Reading the interface of a minibinder against FliT

The starting design is a 93-residue minibinder that lays its first helix along the helices of its target, the flagellar protein FliT from Desulfovibrionaceae.

Target: MSQCMNLLAQALDAGERELECIASGEVDGIEEAAQERGRLIEEAWSLRETEQVSVDELLEKLQKLKSMQGKLSREARSLHSNLSEDISRMKKQGRRLAGYHKATKVTPLYSRFVSKQG

Starting design: NPSRASAIIAYIIAQMARLYLILLALLMGVDEPEPEVEMLSDDEVKITITVTKNGKTYTVTVIADIDDILDNQEKYMDAMIDEIEEMIEEAEQ

The two are predicted to dock like this:
């Protein structure tokens, strides 16, 4: 097994640890596993040409990492919900309670590009 | 700690963008891309992706709701990549 493929396998393992740490609320573990996962992917990508790894093998591992990323995004949604609640609570501490309206925020997708087409 | 949670969320979004861009590089032969993620507020994120192909640089930026990104990652990344592909196709005609 090439070093590139070994590093991608390790990145999948780090992703599983990241999920476990999110579930247990261990913030230091989340940061460590996330940074390690990113580092392993970057190192594997940089080695792919030197080791002449096949596109099919890379695609298979990258698709598994993409699936893992989907799970991590769902867990990050929970982290963001908790953060939003904490911020909302801090804002209320600075003011007396009054009637609240629900506000629906719709953020349109923007597409901006700068081309350096010569 | 709100600062750490925000940093973790930004990092997860950046890794999402990197994986999609690595797949783009593998399939379209663009040079290794670099995503940039900036948390604009508690609810908004700015994602900038830049790719290079044949010495030309292409950049796309999206500003969107964090929850919408996290719930719809493929929608947002596919849209950004489609825009890049359109720019590359126009430049290579």
């Amino acid at each position: 097994m090439s070093q590139c493929m070994n590093l991608l396998a390790q990145a999948l393992d780090a992703g599983e640890r990241e999920l476990e740490c999110i579930a247990s609320g261990e913030v230091d573990g989340i940061e460590e596993a996330a940074q390690e996962r990113g580092r392993l992917i970057e190192e594997a990508w940089s080695l792919r040409e030197t080791e002449q790894v096949s596109v099919d093998e890379l695609l298979e591992k990258l698709q598994k990492l993409k699936s893992m990323q989907g799970k991590l995004s769902r867990e990050a949604r929970s982290l963001h919900s908790n953060l939003s609640e904490d911020i909302s609570r801090m804002k209320k501490q600075g003011r007396r309670l009054a009637g609240y309206h629900k506000a629906t925020k719709v953020t349109p997708l923007y597409s901006r590009f700068v081309s350096k087409q010569g | 700690n709100p600062s750490r949670a925000s940093a973790i969320i930004a990092y997860i979004i950046a890794q999402m963008a990197r994986l999609y861009l690595i797949l783009l590089a593998l399939l379209m032969g663009v040079d290794e891309p670099e995503p940039e993620v900036e948390m604009l507020s508690d609810d908004e994120v700015k994602i900038t992706i830049t790719v290079t192909k044949n010495g030309k640089t292409y950049t796309v930026t999206v500003i969107a709701d964090i929850d919408d990104i996290l719930d719809n990652q493929e929608k947002y990344m596919d849209a950004m990549i489609d825009e890049i592909e359109e720019m590359i196709e126009e430049a290579e005609q």

That helix runs from binder Arg4, paired with target Asp28 and Glu31, to binder Leu26, nestled among target Trp45, Val55, Leu58 and Leu59. The second helix meets target Ser73, Ala76, Arg77 and His80. All structures and outcomes here are computed, not measured, and real binding may differ.

Each candidate carries edits to the binder and is compared with the reference, the best design so far.

Would you expect L19Y/E32D/D67R to destabilise the complex?

Prediction: Yes, it is likely much less stable. Binder Tyr19 reaches the backbone of target Leu62 and Lys66 but gives up leucine's packing against Ile41 and Gln69. D67R puts a positive charge beside target Arg77, ending a salt bridge, while E32D loses target Trp45. The pose shifts, and any of the three may contribute.

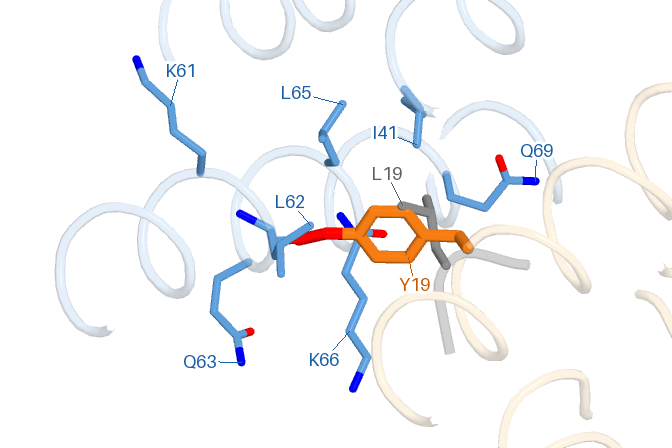
L19Y near target Ile41, Leu62, Leu65 and Lys66, with the old side chain gray, the new one orange and target residues blue. The close-ups each come from a single predicted structure, whose polar contacts are dashed; some don't hold up in repeat predictions, and the text doesn't count them.

Which direction does binding move with E44K/L70A/A91V?

Prediction: Sharply downward. Binder Leu70 covers target Ser73, Ala76 and Arg77; the small alanine packs only against Arg77, with a backbone hydrogen bond to Ser73. The other new residues merely graze the target, so lost packing is the likeliest cause.

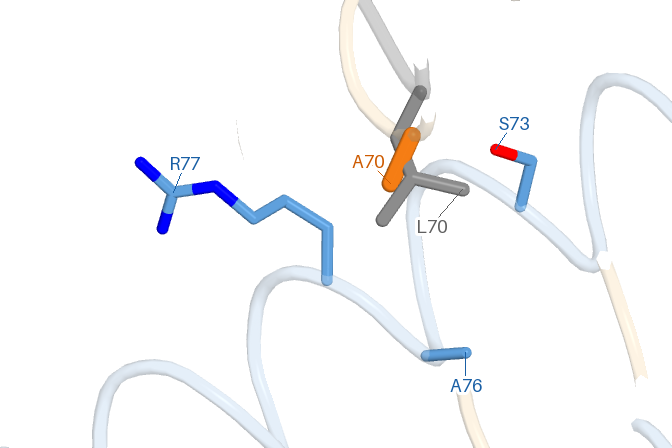
L70A beside target Ser73, Ala76 and Arg77.

Would ordering Y11I/Q15N give you a better binder?

Prediction: Yes, a better binder, and it becomes the reference. On the first helix, Ile11 keeps tyrosine's packing against target Ala34 and Gln35 but drops its hydrogen bond to the Ala34 backbone. Binder Asn15 now supplies that bond and rests against target Arg37, which glutamine only brushed. Sharing these jobs may give a closer fit.

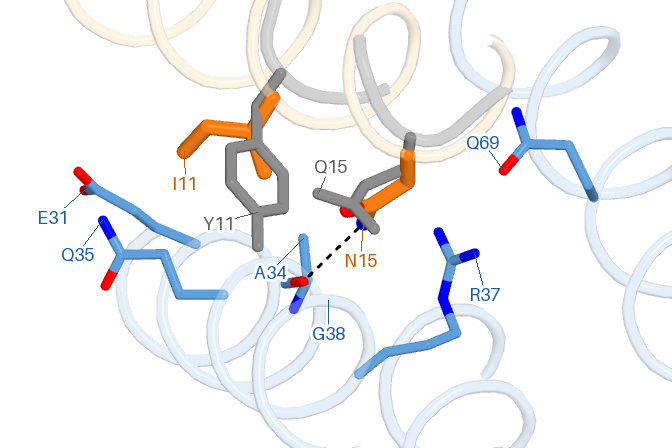
Y11I/Q15N near target Ala34, Gln35 and Arg37.

Would R4V/K56R/D68P make the binder better?

Prediction: Probably not; it looks unchanged. Binder Val4 still touches target Val27 but loses the salt bridges to Asp28 and Glu31. Those pairs may add little, perhaps because water competes for them. The other edits lie at the margins.

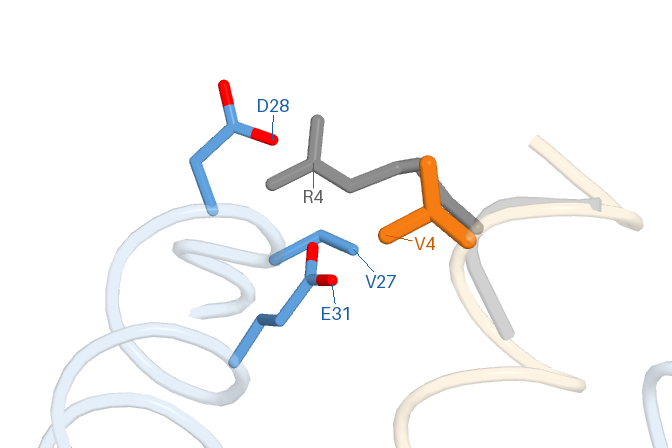
R4V beside target Val27, Asp28 and Glu31.

Would swapping the reference for M16Q/G55D/T61M improve our hit?

Prediction: No, a setback. Binder Gln16 stays against target Gln69 and adds a hydrogen bond to Ser73. Binder Met61, on a strand, gains a backbone bond with target Val114, while G55D stays clear of the target. These contacts do not explain the decline.

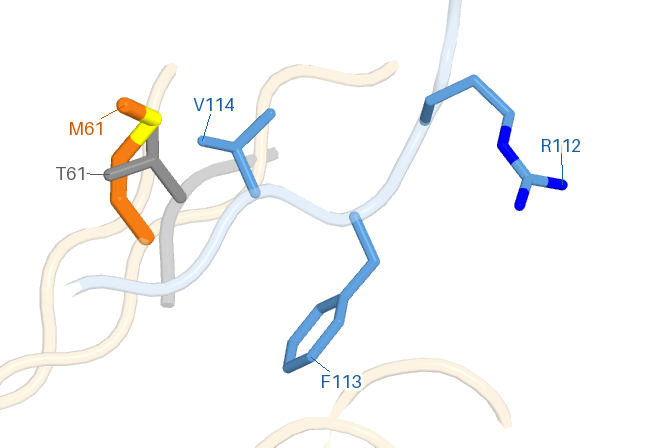
T61M near target Arg112, Phe113 and Val114.

Would you expect D42L/Y76V to destabilise the complex?

Prediction: No, stability likely stays the same. In a binder loop, Leu42 retains the backbone bond to target His80 and extends its packing from Ile87 to Leu83 and Tyr100. Binder Val76 meets target Tyr110. The extra nonpolar contact brings no evident benefit.

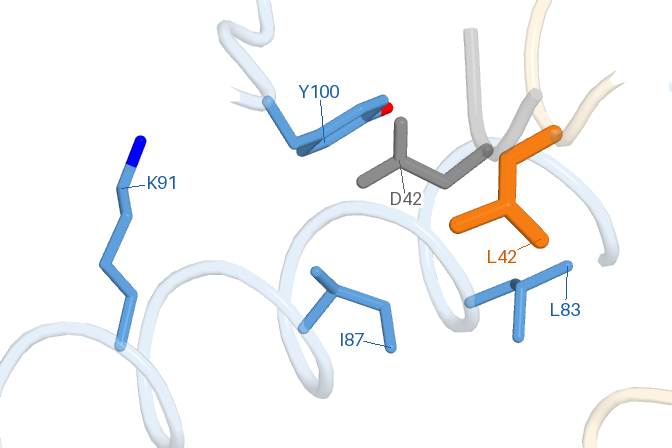
D42L among target Leu83, Ile87 and Tyr100.

Which direction does binding move with I12T/Y76I?

Prediction: Nowhere; it stays flat. Threonine branches like isoleucine, and binder Thr12 preserves both the packing against target Ala76 and the backbone bond to Gln69. Binder position 76 remains peripheral.

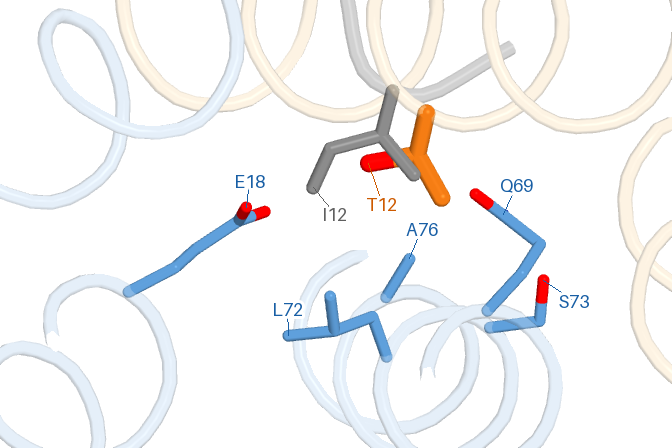
I12T near target Gln69 and Ala76.

Would ordering N15Q/L24A give you a better binder?

Prediction: No, an equivalent one. With Ile11 present, the restored binder Gln15 bonds to the target Ala34 backbone and meets Arg37 just as asparagine does, so either amide seems to serve. Binder position 24 has no lasting contact in either form.

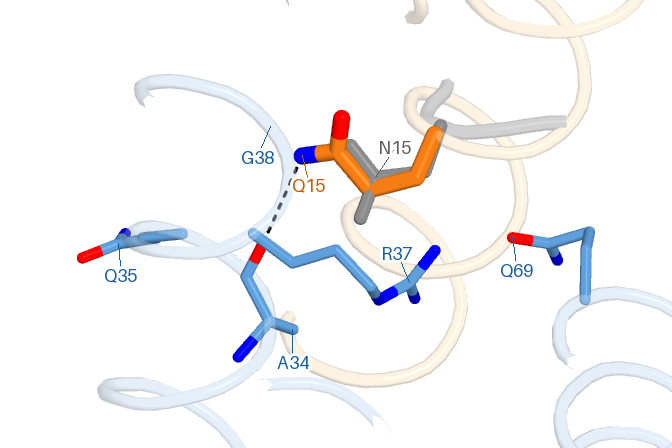
N15Q beside target Ala34 and Arg37.

Would R18Y/T61H make the binder better?

Prediction: Probably not; it looks unchanged. In a shifted pose, binder Tyr18 loses the salt bridge to target Glu42 but lies against both Ile41 and Glu42, so ring packing may compensate. T61H removes only faint contacts.

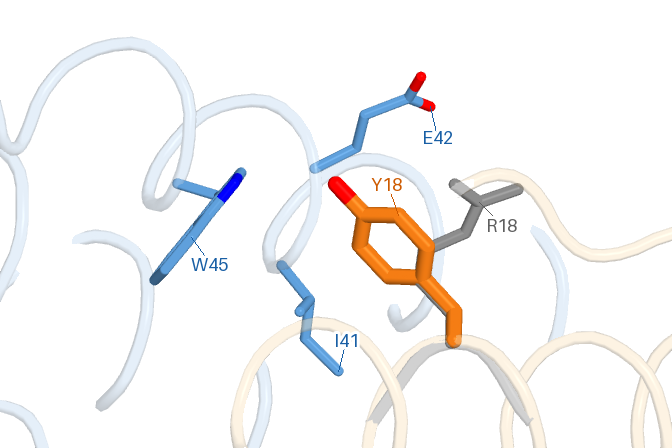
R18Y near target Ile41, Glu42 and Trp45, with the old binder laid onto the new pose.

Would swapping the reference for K56Y/T59W improve our hit?

Prediction: No, a lateral change. Both strand positions only skim the target's C-terminal stretch beforehand. Afterwards the pose shifts, binder Tyr56 has no stable partner, and Trp59 just brushes target Leu109 and Tyr110. Neither ring appears to find a pocket.

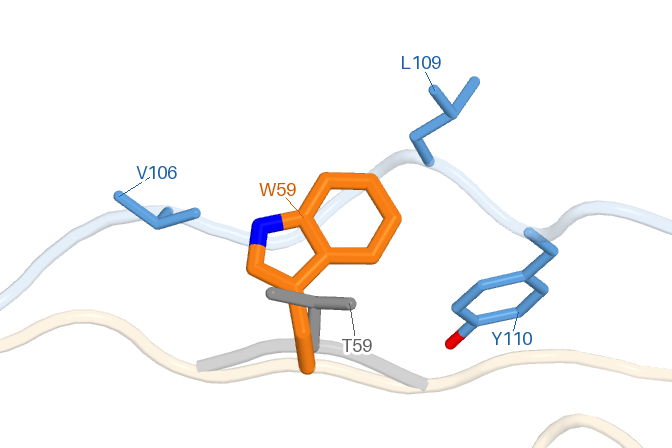
T59W near target Leu109 and Tyr110, with the old binder laid onto the new pose.

Would you expect L23M/L26Y to destabilise the complex?

Prediction: No, stability likely holds level. Binder Met23 keeps the contact with target Leu62. Binder Tyr26 retains target Trp45 and Leu58, trades Val55 and Leu59 for Cys4, Arg48 and Val53, and bonds to the Ala44 backbone. The exchange looks roughly even.

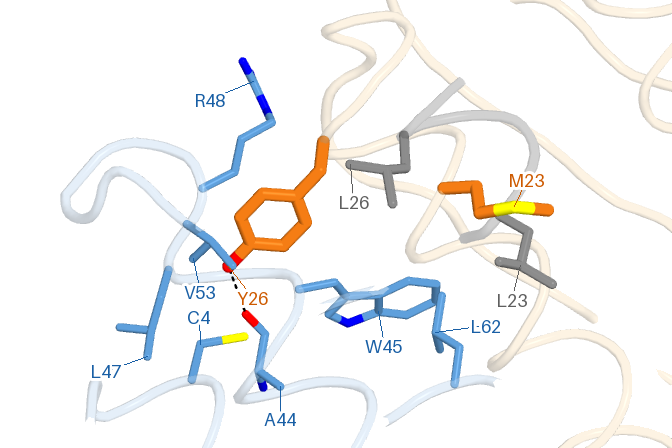
L23M/L26Y among target Ala44, Trp45, Arg48 and Leu62.

Which direction does binding move with R18K/Q73F/E74Q?

Prediction: Downward. R18K loses the salt bridge to target Glu42. On the third helix, Q73F loses the hydrogen bond to target Ser73, and E74Q the salt bridge to target Lys66. Other candidates shed either bridge without apparent cost, which casts suspicion on Q73F or the combined loss.

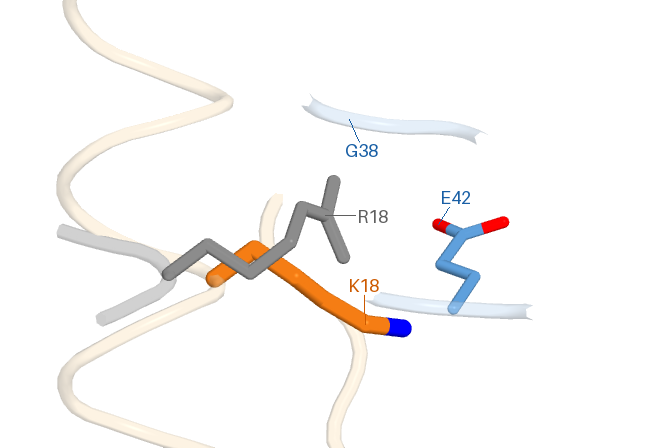
R18K beside target Gly38 and Glu42.

Would ordering E44Q/T57V/V62L give you a better binder?

Prediction: No, a comparable one. These strand positions have at most glancing contacts before and after, with binder Leu62 just reaching target Ser111. They probably change too little of the interface to matter.

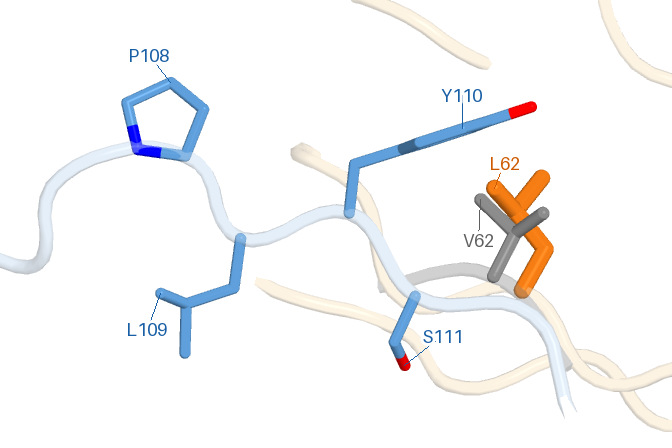
V62L near target Tyr110 and Ser111.

Would R18P/L26F/D65S make the binder better?

Prediction: Probably not; it looks worse. The pose shifts, and binder Pro18 exchanges the salt bridge to target Glu42 for contact with Ile41 and Trp45. Binder Phe26 leaves target Trp45, Val55 and Leu59 for Cys4, Arg48 and Val53; D65S stays off the interface. Since tyrosine is tolerated at both 18 and 26, proline straining the helix is a plausible cause.

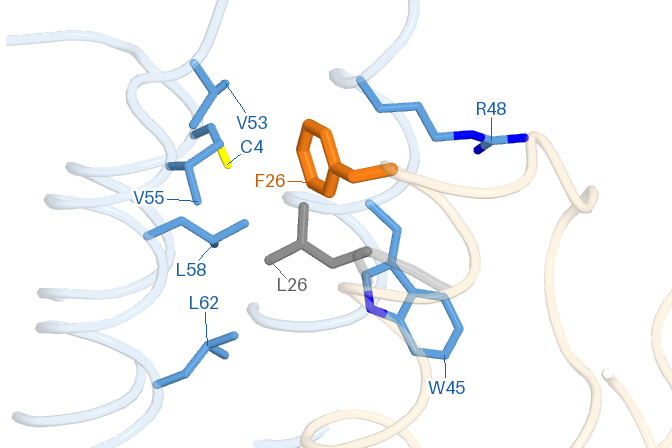
L26F among target Cys4, Trp45, Arg48, Val53 and Leu58.

Would swapping the reference for P33T/D42Q improve our hit?

Prediction: No, a sideways step. Binder Gln42 still touches target Ile87 and bonds to His80 through its own backbone, which may explain this position's tolerance. P33T gives up only a light touch on target Trp45.

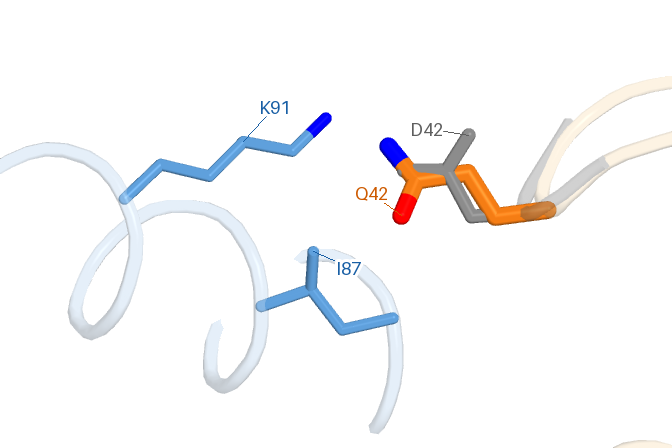
D42Q beside target Ile87 and Lys91.

Would you expect R4T/L70Y/Y76R to destabilise the complex?

Prediction: Yes, likely by a large margin. Binder Tyr70 keeps target Ala76 and Arg77 but loses Ser73, the pose shifts, and binder Asp67 loses its salt bridge to target Arg77. Y76R drops faint contacts, and R4T removes the same salt bridges as the tolerated R4V. The bulky ring at 70 is therefore the leading suspect.

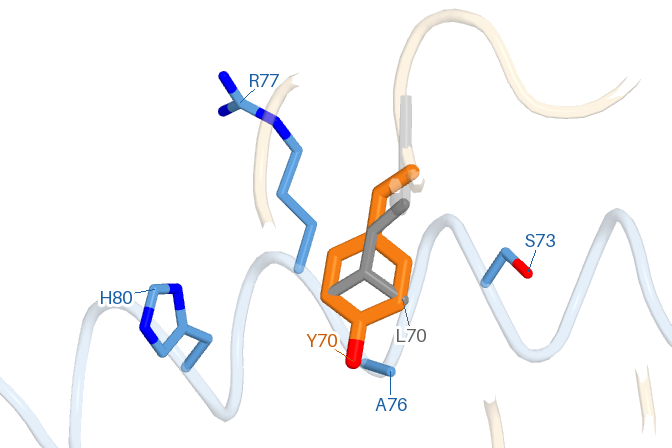
L70Y near target Ser73, Ala76, Arg77 and His80.

Which direction does binding move with A5M/T57N/Y76V?

Prediction: It stays level. Binder Met5 reaches target Val27 and Leu79, where alanine scarcely met Leu79, and the other edits remain marginal. Filling this space does not seem sufficient for a gain.

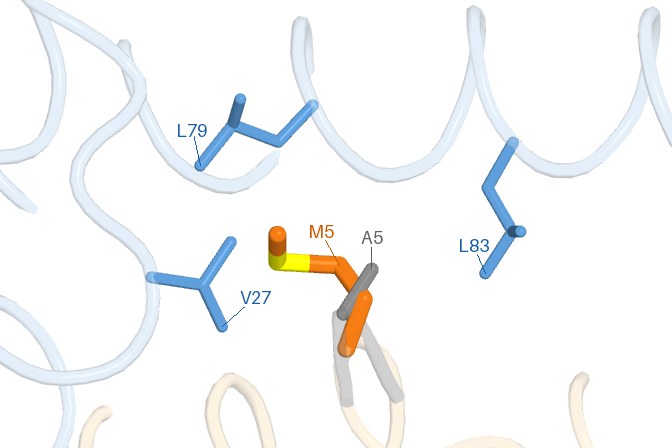
A5M among target Val27, Leu79 and Leu83.

Would ordering A5L/A14K/L23E give you a better binder?

Prediction: Yes, a better binder, and it becomes the reference. Binder Glu23 trades leucine's packing against target Leu62 for a hydrogen bond to Gln63 and a salt bridge to Lys66, which no longer pairs with binder Glu74. Binder Leu5 settles against target Leu79, while binder Lys14 has no stable partner. Glutamate plausibly suits this polar edge, though no candidate isolates its effect.

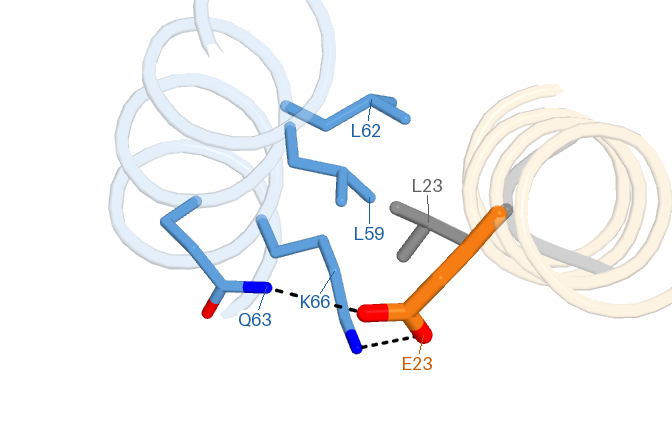
L23E beside target Leu62, Gln63 and Lys66.

The best design overall carries Y11I/Q15N and A5L/A14K/L23E. It is predicted to improve on the start, with a confidently modelled interface in which the binder's third strand also pairs with the backbone of target Arg112, Val114, Ser115 and Gln117.

Final design: NPSRLSAIIAIIIKNMARLYLIELALLMGVDEPEPEVEMLSDDEVKITITVTKNGKTYTVTVIADIDDILDNQEKYMDAMIDEIEEMIEEAEQ

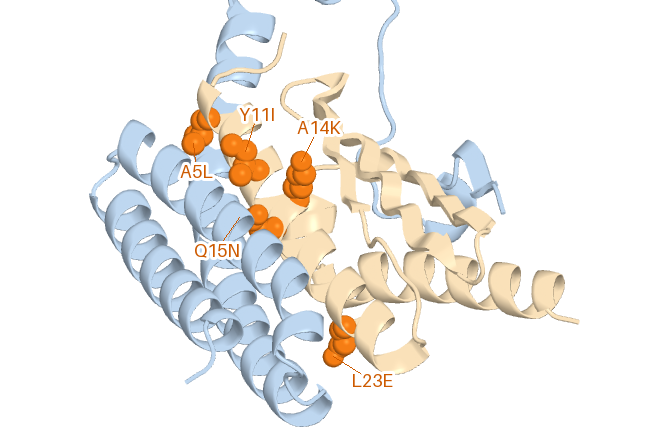
The final complex, with the target pale blue, the binder pale orange and side chains that differ from the start as orange spheres.

Against FliT, the predictions favor an unbroken first helix with nonpolar side chains at binder positions 8, 11, 19, 22 and 26, the last two against target Trp45. Alongside these they favor an amide at 15 for the target Ala34 backbone and, as a set, leucine at 5, lysine at 14 and glutamate at 23, the last facing target Gln63 and Lys66. Around target Ser73 and Arg77, they favor keeping binder Asp67, Leu70 and Gln73. Binder position 42 accepts varied side chains.

Because edits come in groups, the warnings are inferences: avoid alanine or tyrosine at binder position 70, tyrosine at 19, a positive charge at 67, phenylalanine at 73 and proline within the first helix.